Client: My target is a DUF2383 domain-containing protein from Clostridium: MDTESLNEYLQGIYMGIESFKGFENKCNVEDSLKALVSETKSMYHNHAAIISDRIMDLGGDPPKSLSMAGKMAEKMSEVKNIFVNTEEEIRDKAIESMKMGIDLEEKFLQNHPDIDGESKTLIQGTIKEDKDQLQKFMN

My starting antibody Fv, numbered sequentially along each chain: VH: EVQLQESGPGLVKPSETLSLTCTVSGFSLEIPGISWVRQPPGKGLEWLGVMNNDGSADYNSVFKSRLTISKDNSKNQVSLKLSSVTAADTAVYYCARLNSSLLAFAYWGQGTLVTVSS VL: DIVLTQSPDSLAVSLGERATINCRASESLLKNGKNLLHWFQQKPGQPPKLLIYRASYRASGIPDRFSGSGSRTDFTLTISSLQAEDVAVYYCHQNNRYPYTFGGGTKVEIK

Computed backbone of the complex, before any changes:
């Protein structure tokens, strides 16, 4: 597995982090949703650490933050969501974002069948955690 | 490149508070936790506690009543405060970071000696 | 607290000969299929250096003369052919649960 593919995977995690920073900022401090959004952001930070450290272990140079293209994409998404303000609207967007992330992670594994076993195991673990976390939003 | 560096006074008087700072680079403090480990001269290693990425801390119960670990994300720093020190607290103090894929402490600072003496 | 008992406390080995260090944990270190027992080398004036993680995997840049084995409570670090630069103190370490703990250390010297 070349580390360039893992760099692109890590960029997806950074996009998730930025999206959930945005959701967190829209939540009221009193809302139970804010705690769940913050927990999910922390989970994505941990996933980023796992993949970043794996890239370094493979001799690669992982990105330390979202790329310029990724920052522009997140800014455009923020403009689209300017009218997302209720707890229900924020929850729905968070669910949509998480589902999209899981789909992209699963497609990454499908598109890299030659991935080394340890990297595959790490990514499968992050997908499982993403799915478990998503269930918390849907209840 | 992951780097950690400890700093602080090398001499602390008994009964006072030992205060150290770990400055980090090559990663965000939001990503992984930073632990403090100490080593009295000629002795083994003792884990003191960890500052987690969410801002919470976990402490070795032996030190919990005297120990505070905190962080400042804007300065990329994790701080250690140990109150009511005695000569037994003389040690080299390290900050260390877990490699999250290996699940092991792969990244260490160089350490700083703190001597507790009147 | 999980107690790690290392043996021997010190070990003198001729150059090119095998050195064997044991670590016994007071409870199983197996968590989610992984033995959370690690080995560190420490030379005077230096921080600990990770040698072996999760019982048996060599860290990056570690020579293949270093190997780890064992599971659950009984673990071994082996240096198959001792070199002069291997003179150090070796520690086992667990991060299975808080507080994280270290073994007492094994000083390895040339005979």
């Amino acid at each position: 597995m070349d580390t360039e593919s893992l760099n692109e995977y890590l960029q997806g995690i950074y996009m998730g982090i930025e999206s959930f920073k945005g959701f967190e900022n829209k939540c009221n401090v009193e809302d139970s949703l804010k705690a769940l959004v913050s927990e999910t952001k922390s989970m994505y930070h941990n996933h980023a650490a796992i993949i970043s450290d794996r890239i370094m272990d493979l001799g690669g140079d992982p990105p330390k933050s979202l790329s310029m293209a990724g920052k522009m994409a997140e800014k455009m998404s923020e403009v689209k969501n300017i009218f997302v303000n209720t707890e229900e609207e924020i929850r729905d967007k968070a669910i949509e974002s998480m589902k999209m992330g899981i789909d992209l992670e699963e497609k990454f594994l499908q598109n890299h069948p030659d991935i080394d076993g340890e990297s595959k195991t790490l990514i499968q673990g992050t997908i499982k955690e993403d799915k478990d976390q998503l269930q918390k939003f849907m209840n | 490149e992951v780097q950690l560096q400890e700093s602080g006074p090398g001499l602390v008087k008994p009964s006072e508070t030992l205060s150290l700072t770990c400055t980090v680079s090559g990663f965000s403090l939001e990503i992984p936790g930073i632990s403090w480990v100490r080593q009295p001269p000629g002795k083994g290693l003792e884990w003191l506690g960890v500052m987690n990425n969410d801002g919470s801390a976990d402490y070795n119960s032996v030190f919990k009543s005297r120990l505070t670990i905190s962080k400042d994300n804007s300065k990329n720093q994790v701080s250690l405060k140990l109150s009511s020190v005695t000569a037994a607290d003389t040690a080299v103090y390290y900050c260390a970071r877990l490699n999250s894929s290996l699940l092991a402490f792969a990244y260490w600072g160089q350490g700083t000696l703190v001597t507790v003496s009147s | 607290d999980i107690v790690l008992t290392q043996s021997p406390d010190s070990l003198a080995v001729s150059l090119g000969e095998r050195a064997t260090i044991n670590c016994r944990a007071s409870e199983s270190l197996l968590k989610n299929g992984k033995n959370l027992l690690h080995w560190f080398q420490q030379k005077p004036g230096q921080p600990p250096k990770l040698l072996i993680y999760r019982a048996s995997y060599r860290a990056s840049g570690i020579p293949d003369r270093f190997s780890g084995s064992g599971s659950r409570t009984d673990f071994t670090l082996t240096i198959s052919s001792l070199q002069a630069e291997d003179v150090a103190v070796y520690y086992c370490h667990q991060n299975n649960r808080y507080p994280y703990t270290f073994g007492g250390g094994t000083k390895v010297e040339i005979k």

Consultant: Every structure and binding verdict here comes from computation, not experiment.

Client: What consequence does heavy Asn53Leu + light Arg54Leu have for binding? Asn53, in CDR-H2, grazes target Ser42, His45 and Asn46; Arg54, in CDR-L2, forms a salt bridge with target Glu118.

Consultant: Predicted binding becomes weaker, so the starting design remains the current lead. Heavy Leu53 rests against target His45, but light Leu54 finds no lasting partner. The lost charge pair may outweigh the added packing.

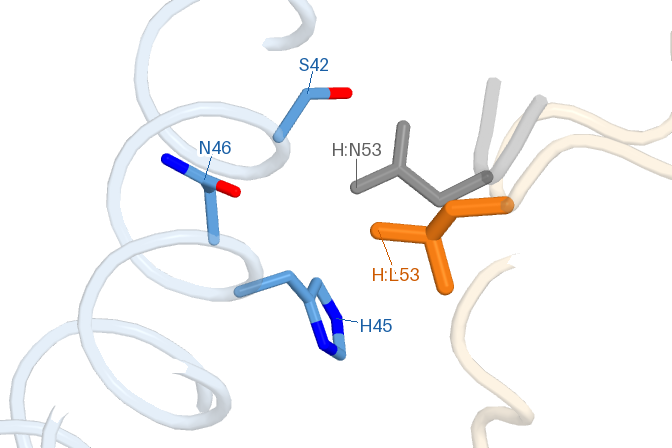
Heavy Asn53Leu near target Ser42, His45 and Asn46, with the old side chain gray, the new one orange and target residues blue. Here and below, any dashes link polar atoms that lie close in one sampled model; some don't hold up in repeat predictions, and the text doesn't count them.

Client: What would you expect from heavy Glu30Gln + Ile31Asn, in CDR-H1? Glu30 lies against target His45, and Ile31 against Ala49.

Consultant: Probably weaker binding. Gln30 only brushes target His45, and Asn31 makes no stable contact. A polar amide is likely a poor replacement for isoleucine against alanine's methyl group.

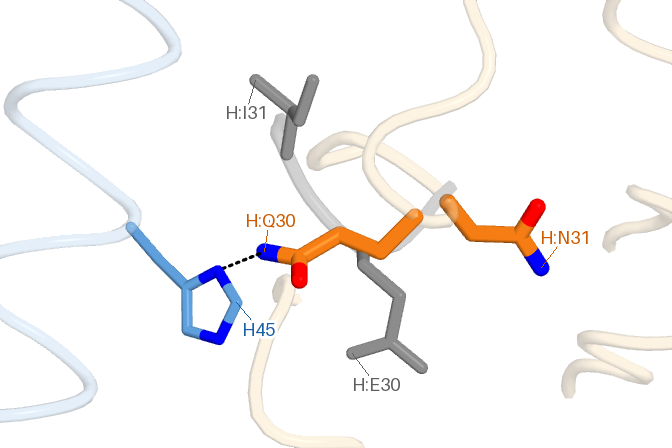
Heavy Glu30Gln + Ile31Asn by target His45, with the old binder overlaid on the new pose.

Client: Would ordering heavy Leu98Ile + Ser100Gln, in CDR-H3, give me a better binder? Leu98 skims target Asp53; Ser100 sits against Ala49 and Ile50, with a backbone hydrogen bond to Asp53.

Consultant: Yes, a better predicted binder, and it becomes the current lead. Both positions keep the same partners, so the contacts don't explain the gain.

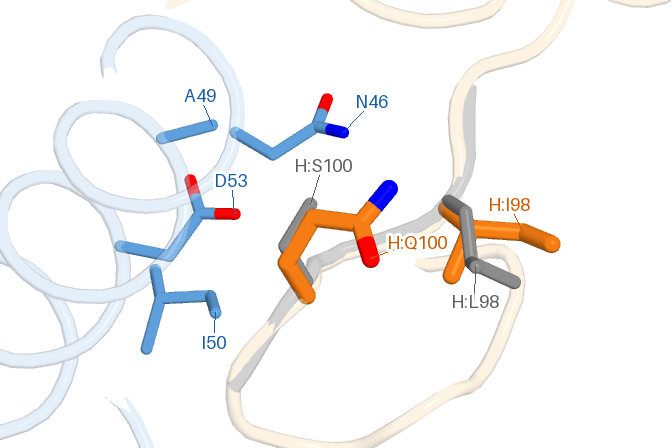
Heavy Leu98Ile + Ser100Gln with target Asn46, Ala49, Ile50 and Asp53.

Client: What does heavy Glu30Arg + Ser101His do to binding? Glu30 touches target His45. Ser101, in CDR-H3, nestles against target Asp53 and Arg54 and hydrogen-bonds to Asp57.

Consultant: Predicted binding becomes much weaker, with no reliable docked arrangement. The histidine ring may crowd the serine's site, though the charge reversal at heavy 30 could also be responsible.

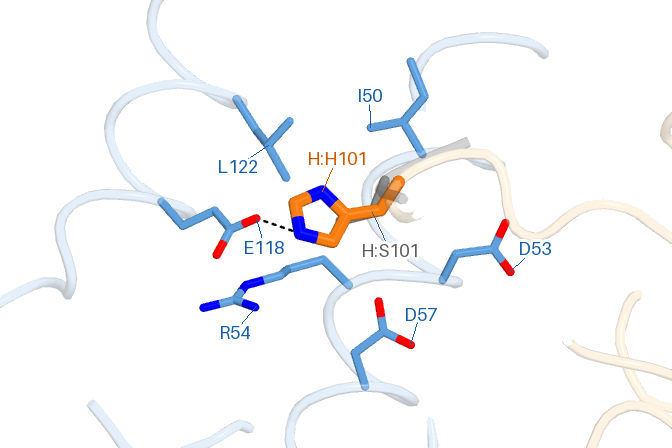
Heavy Ser101His among target Ile50, Asp53, Arg54 and Asp57.

Client: What would you expect from heavy Glu30Arg + Leu102Asp? Glu30 contacts target His45, while Leu102, in CDR-H3, leans on Asp57.

Consultant: Probably far weaker binding, and the antibody's placement is uncertain. Asp102 could put a negative charge beside target Asp57, but Arg30 is common to both of these poor designs and remains suspect.

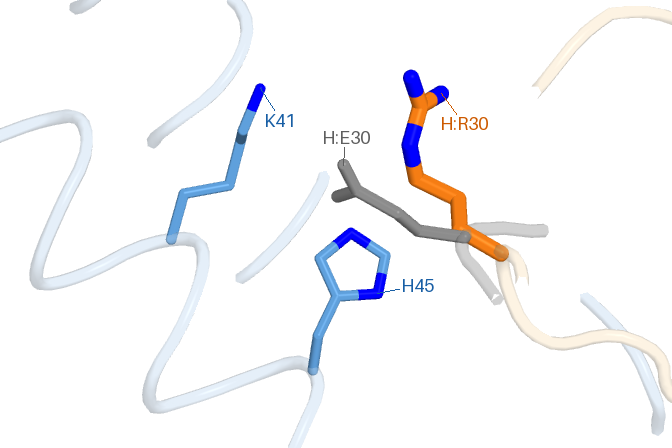
Heavy Glu30Arg near target Lys41 and His45, overlaid on the earlier pose.

Client: Would heavy Asp54Gly + Gln100Tyr give me a better binder? Asp54, in CDR-H2, hardly reaches target Ser42. Gln100 covers Ala49 and Ile50, and its backbone bonds to Asp53.

Consultant: No, a worse predicted binder. Gly54 and Tyr100 retain those contacts, leaving the cause unclear. Glycine might loosen the loop, or the ring might fit less well.

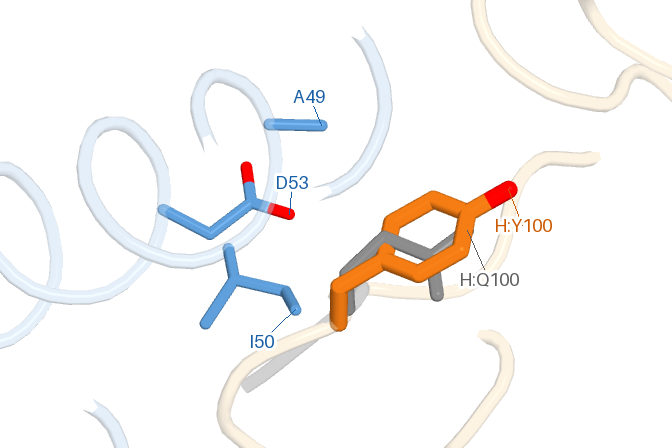
Heavy Gln100Tyr beside target Ala49, Ile50 and Asp53.

Client: What consequence does heavy Pro32Val + Ser101Arg have? Pro32, in CDR-H1, rests on target Ala49; Ser101 meets Asp53 and Arg54 and bonds to Asp57.

Consultant: Modelled binding becomes much weaker. Arg101 forms salt bridges with target Asp57 and Glu118 and reaches Leu122, but lies close to the like-charged target Arg54. Val32 scarcely touches Ala49. The pose shifts: heavy Glu30 gains a salt bridge to target Lys21, while light Arg54 loses its bridge and heavy Tyr107 its hydrogen bond to target Asp53. The new charge pairs apparently cannot pay for the disruption.

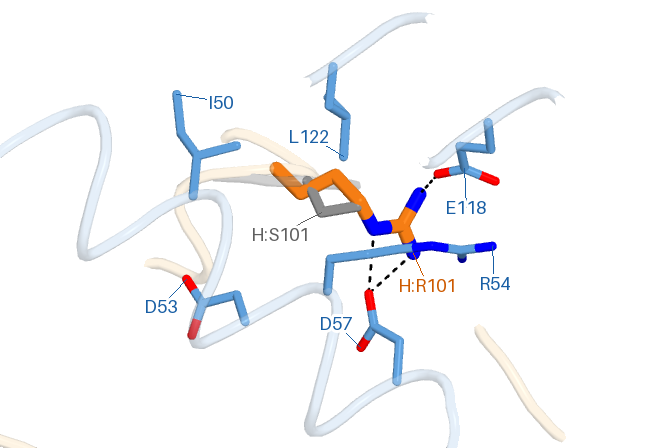
Heavy Ser101Arg among target Arg54, Asp57, Glu118 and Leu122.

Client: What would you expect from heavy Ser101Phe + Tyr107Lys? Both original CDR-H3 residues make hydrogen bonds, Ser101 to target Asp57 and Tyr107 to Asp53.

Consultant: Probably much weaker binding; no trustworthy complex emerges. Bulk at heavy 101 is a plausible cause, though the lysine's effect cannot be separated.

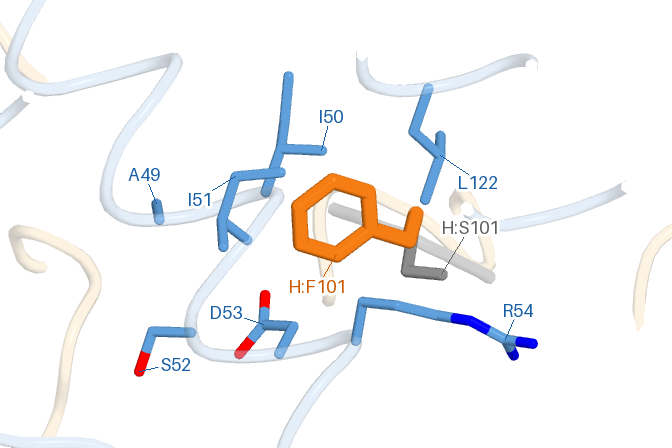
Heavy Ser101Phe near target Ile50, Asp53 and Arg54, overlaid on the earlier pose.

Client: Would heavy Ile98Leu + Ser101Asp give me a better binder? Ile98 grazes target Asp53, and Ser101 sits by Asp53, Arg54 and Asp57.

Consultant: No, a far worse predicted binder, with no convincing pose. Leu98 was tolerated in the starting design, which points to Asp101. Its carboxylate is probably repelled by the two target aspartates.

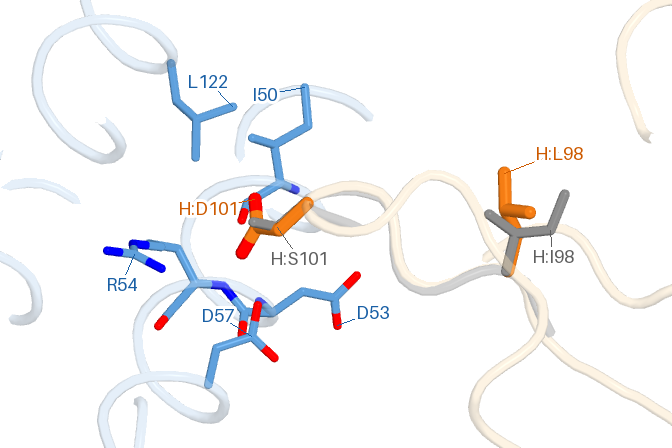
Heavy Ile98Leu + Ser101Asp near target Asp53, Arg54 and Asp57, overlaid on the earlier pose.

Client: What does heavy Gln100Tyr + Ser101Tyr do to binding? Gln100 contacts target Ala49, Ile50 and Asp53; Ser101 contacts Asp53, Arg54 and Asp57.

Consultant: Predicted binding becomes much weaker. Tyr100 keeps the same partners, while Tyr101 extends to target Leu122 and hydrogen-bonds to Arg54 and Glu118. However, heavy Asn99 loses its bond to target Asp57, and light Arg54 its bridge to Glu118. The large ring seems to win contacts at its neighbours' expense.

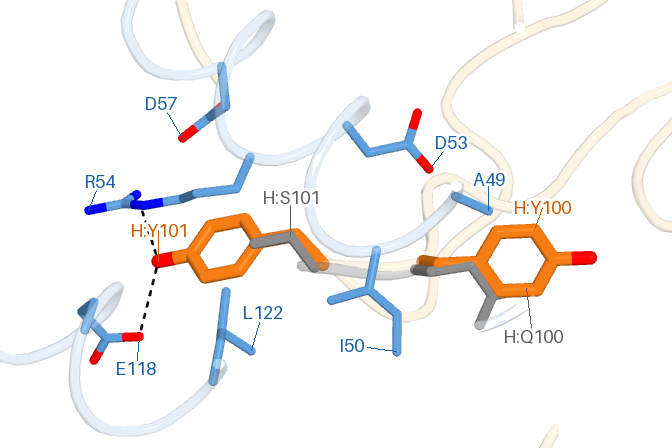
Heavy Gln100Tyr + Ser101Tyr with target Ile50, Arg54, Asp57, Glu118 and Leu122.

Client: What would you expect from heavy Pro32Phe + Asn53His? Pro32 lies on target Ala49, and Asn53 brushes Ser42, His45 and Asn46.

Consultant: Probably stronger binding, making this the current lead. Phe32 spans target Ala49, Ser52 and Asp53; His53 hydrogen-bonds to Ser42 and presses against His45. The pose shifts, bringing heavy Ile31 onto target Tyr14 and Ala48. Heavy Glu30 trades packing on His45 for a backbone hydrogen bond, and heavy Tyr107 loses its bond to Asp53. Broader coverage of the helix likely explains the gain, though neither substitution can be credited alone.

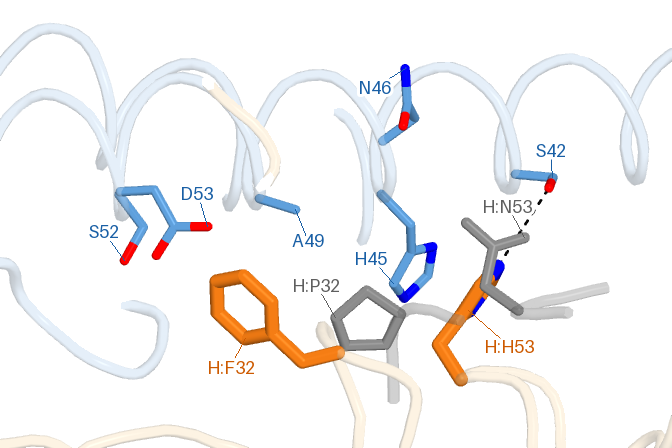
Heavy Pro32Phe + Asn53His against target Ser42, His45, Ala49, Ser52 and Asp53.

Client: Would heavy Ser101Ala + Tyr107Ser give me a better binder? Ser101 still touches target Asp53 and Arg54 and bonds to Asp57; Tyr107 now only skims Asp53 and Asp57.

Consultant: Yes, a better predicted binder, and the current lead from here. Ala101 keeps the packing without the hydrogen bond, Ser107 has no persistent contact, and heavy His53 loses its bond to target Ser42. These losses don't explain the improvement, but they suggest that smallness matters more than a hydroxyl at heavy 101.

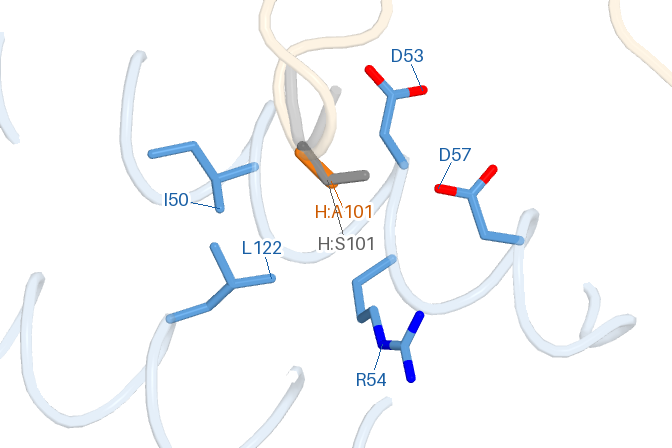
Heavy Ser101Ala beside target Ile50, Asp53, Arg54 and Asp57.

Client: What consequence does heavy Phe27Asn + Arg97Asn have? Phe27, in CDR-H1, grazes target Lys64; Arg97, in CDR-H3, forms a salt bridge with Asp53.

Consultant: Predicted binding becomes far weaker, and the docking is unresolved. Short, neutral asparagine cannot replace that bridge, and removing Phe27 may also unsettle its loop.

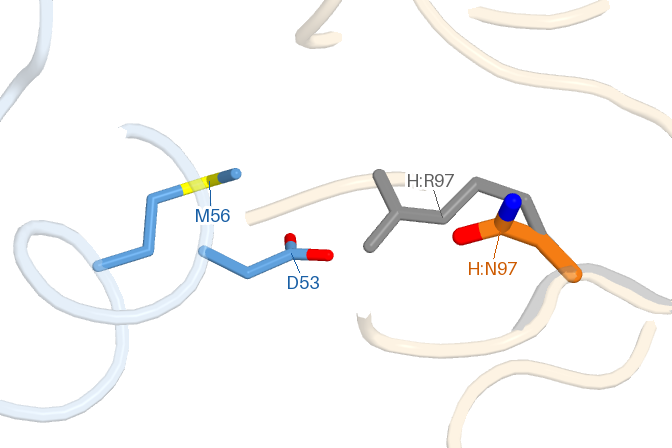
Heavy Arg97Asn near target Asp53 and Met56, overlaid on the earlier pose.

Client: What would you expect from heavy His53Leu + Arg97His? His53 rests on target His45, and Arg97 pairs with Asp53.

Consultant: Probably much weaker binding, without a dependable pose. Leu53 could still contact target His45 in an earlier design, so suspicion falls mainly on His97, which is shorter than arginine and mostly uncharged.

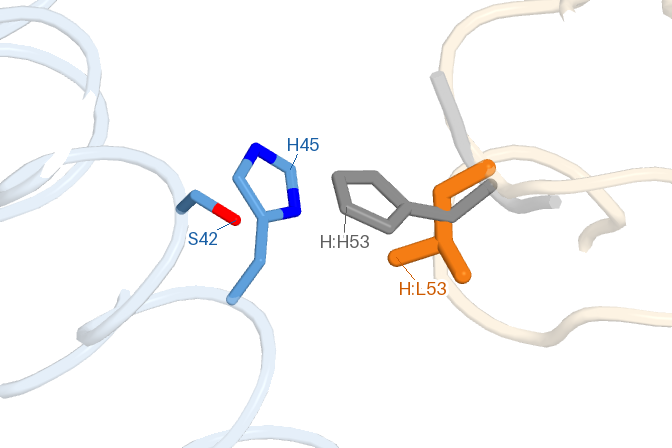
Heavy His53Leu near target Ser42 and His45, overlaid on the earlier pose.

Client: Would heavy Ala101Arg + light Tyr53Arg give me a better binder? Ala101 tucks against target Asp53 and Arg54; Tyr53, in the framework, just reaches Glu118.

Consultant: No, a much worse predicted binder, with no settled placement. Arginine at heavy 101 may again bring excess bulk and a like charge beside target Arg54. The light substitution's share is unknown.

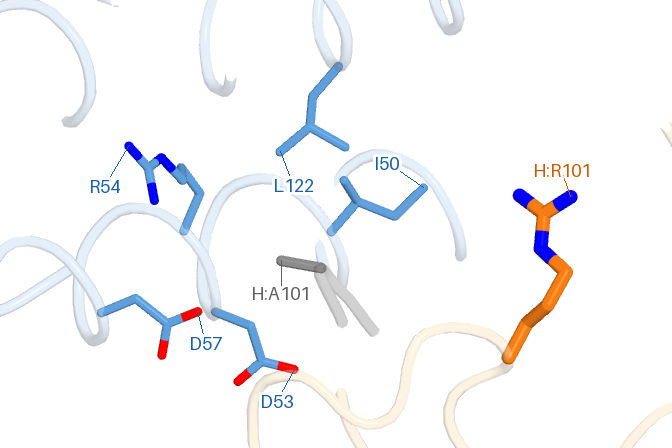
Heavy Ala101Arg among target Asp53, Arg54 and Asp57, overlaid on the earlier pose.

Client: What does heavy Gln100Ile + Ala101Val do to binding? Gln100 lies on target Ala49 and Ile50, its backbone bonded to Asp53; Ala101 touches Asp53 and Arg54.

Consultant: Predicted binding becomes far weaker, and no credible pose results. Both side chains branch next to the backbone, which may crowd the interface or distort the loop.

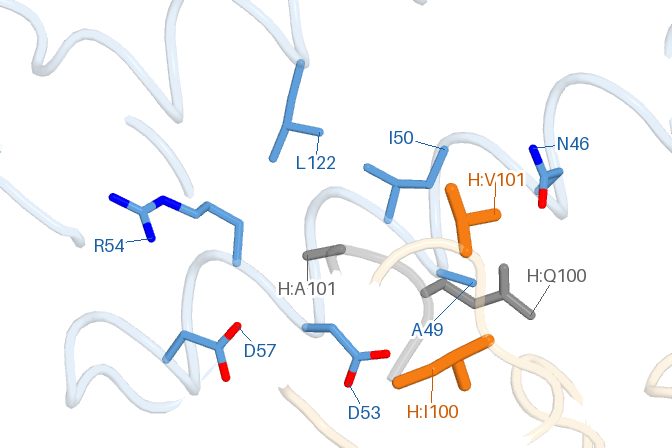
Heavy Gln100Ile + Ala101Val near target Ala49, Ile50, Asp53 and Arg54, overlaid on the earlier pose.

Client: Which design is best overall?

Consultant: The current lead, carrying heavy Pro32Phe + Asn53His + Leu98Ile + Ser100Gln + Ser101Ala + Tyr107Ser. It is predicted to bind far better than the start, with a confidently modelled interface: VH: EVQLQESGPGLVKPSETLSLTCTVSGFSLEIFGISWVRQPPGKGLEWLGVMNHDGSADYNSVFKSRLTISKDNSKNQVSLKLSSVTAADTAVYYCARINQALLAFASWGQGTLVTVSS VL: DIVLTQSPDSLAVSLGERATINCRASESLLKNGKNLLHWFQQKPGQPPKLLIYRASYRASGIPDRFSGSGSRTDFTLTISSLQAEDVAVYYCHQNNRYPYTFGGGTKVEIK

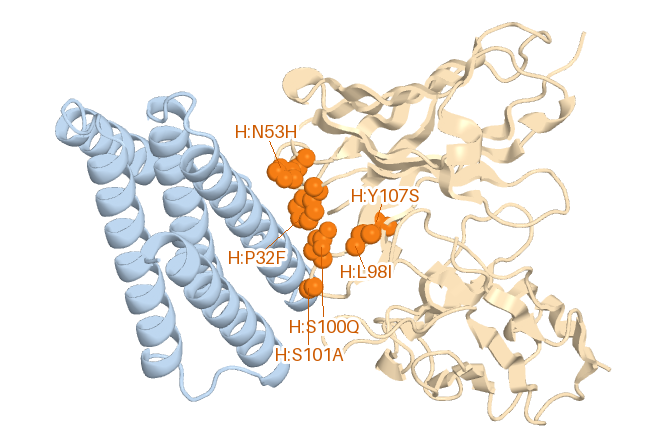
The whole final complex, with the target pale blue, the binder pale orange and side chains that differ from the start as orange spheres.

Client: What does this target want from a binder?

Consultant: The predictions favor heavy-chain coverage of the target's helical surface from His45 to Asp57. Target Asp53 is central, pairing with heavy Arg97 and hydrogen-bonding to the backbone of heavy Gln100, which also covers Ala49 and Ile50. Heavy Asn99 supplies a hydrogen bond to target Asp57.

Around target Ala49, they favor hydrophobic packing from heavy Ile31 and Phe32. Heavy His53 and the backbone bond from heavy Glu30 hold target His45, while heavy Val2 rests on Met56.

Heavy 101 appears to need a tiny, neutral residue, alanine or serine. Avoid larger or charged side chains there, even when they add contacts. Be wary, too, of replacing heavy Arg97 or light Arg54, or introducing heavy Arg30 or Asp102. Substitutions all came in pairs, so these preferences for individual positions remain inferences.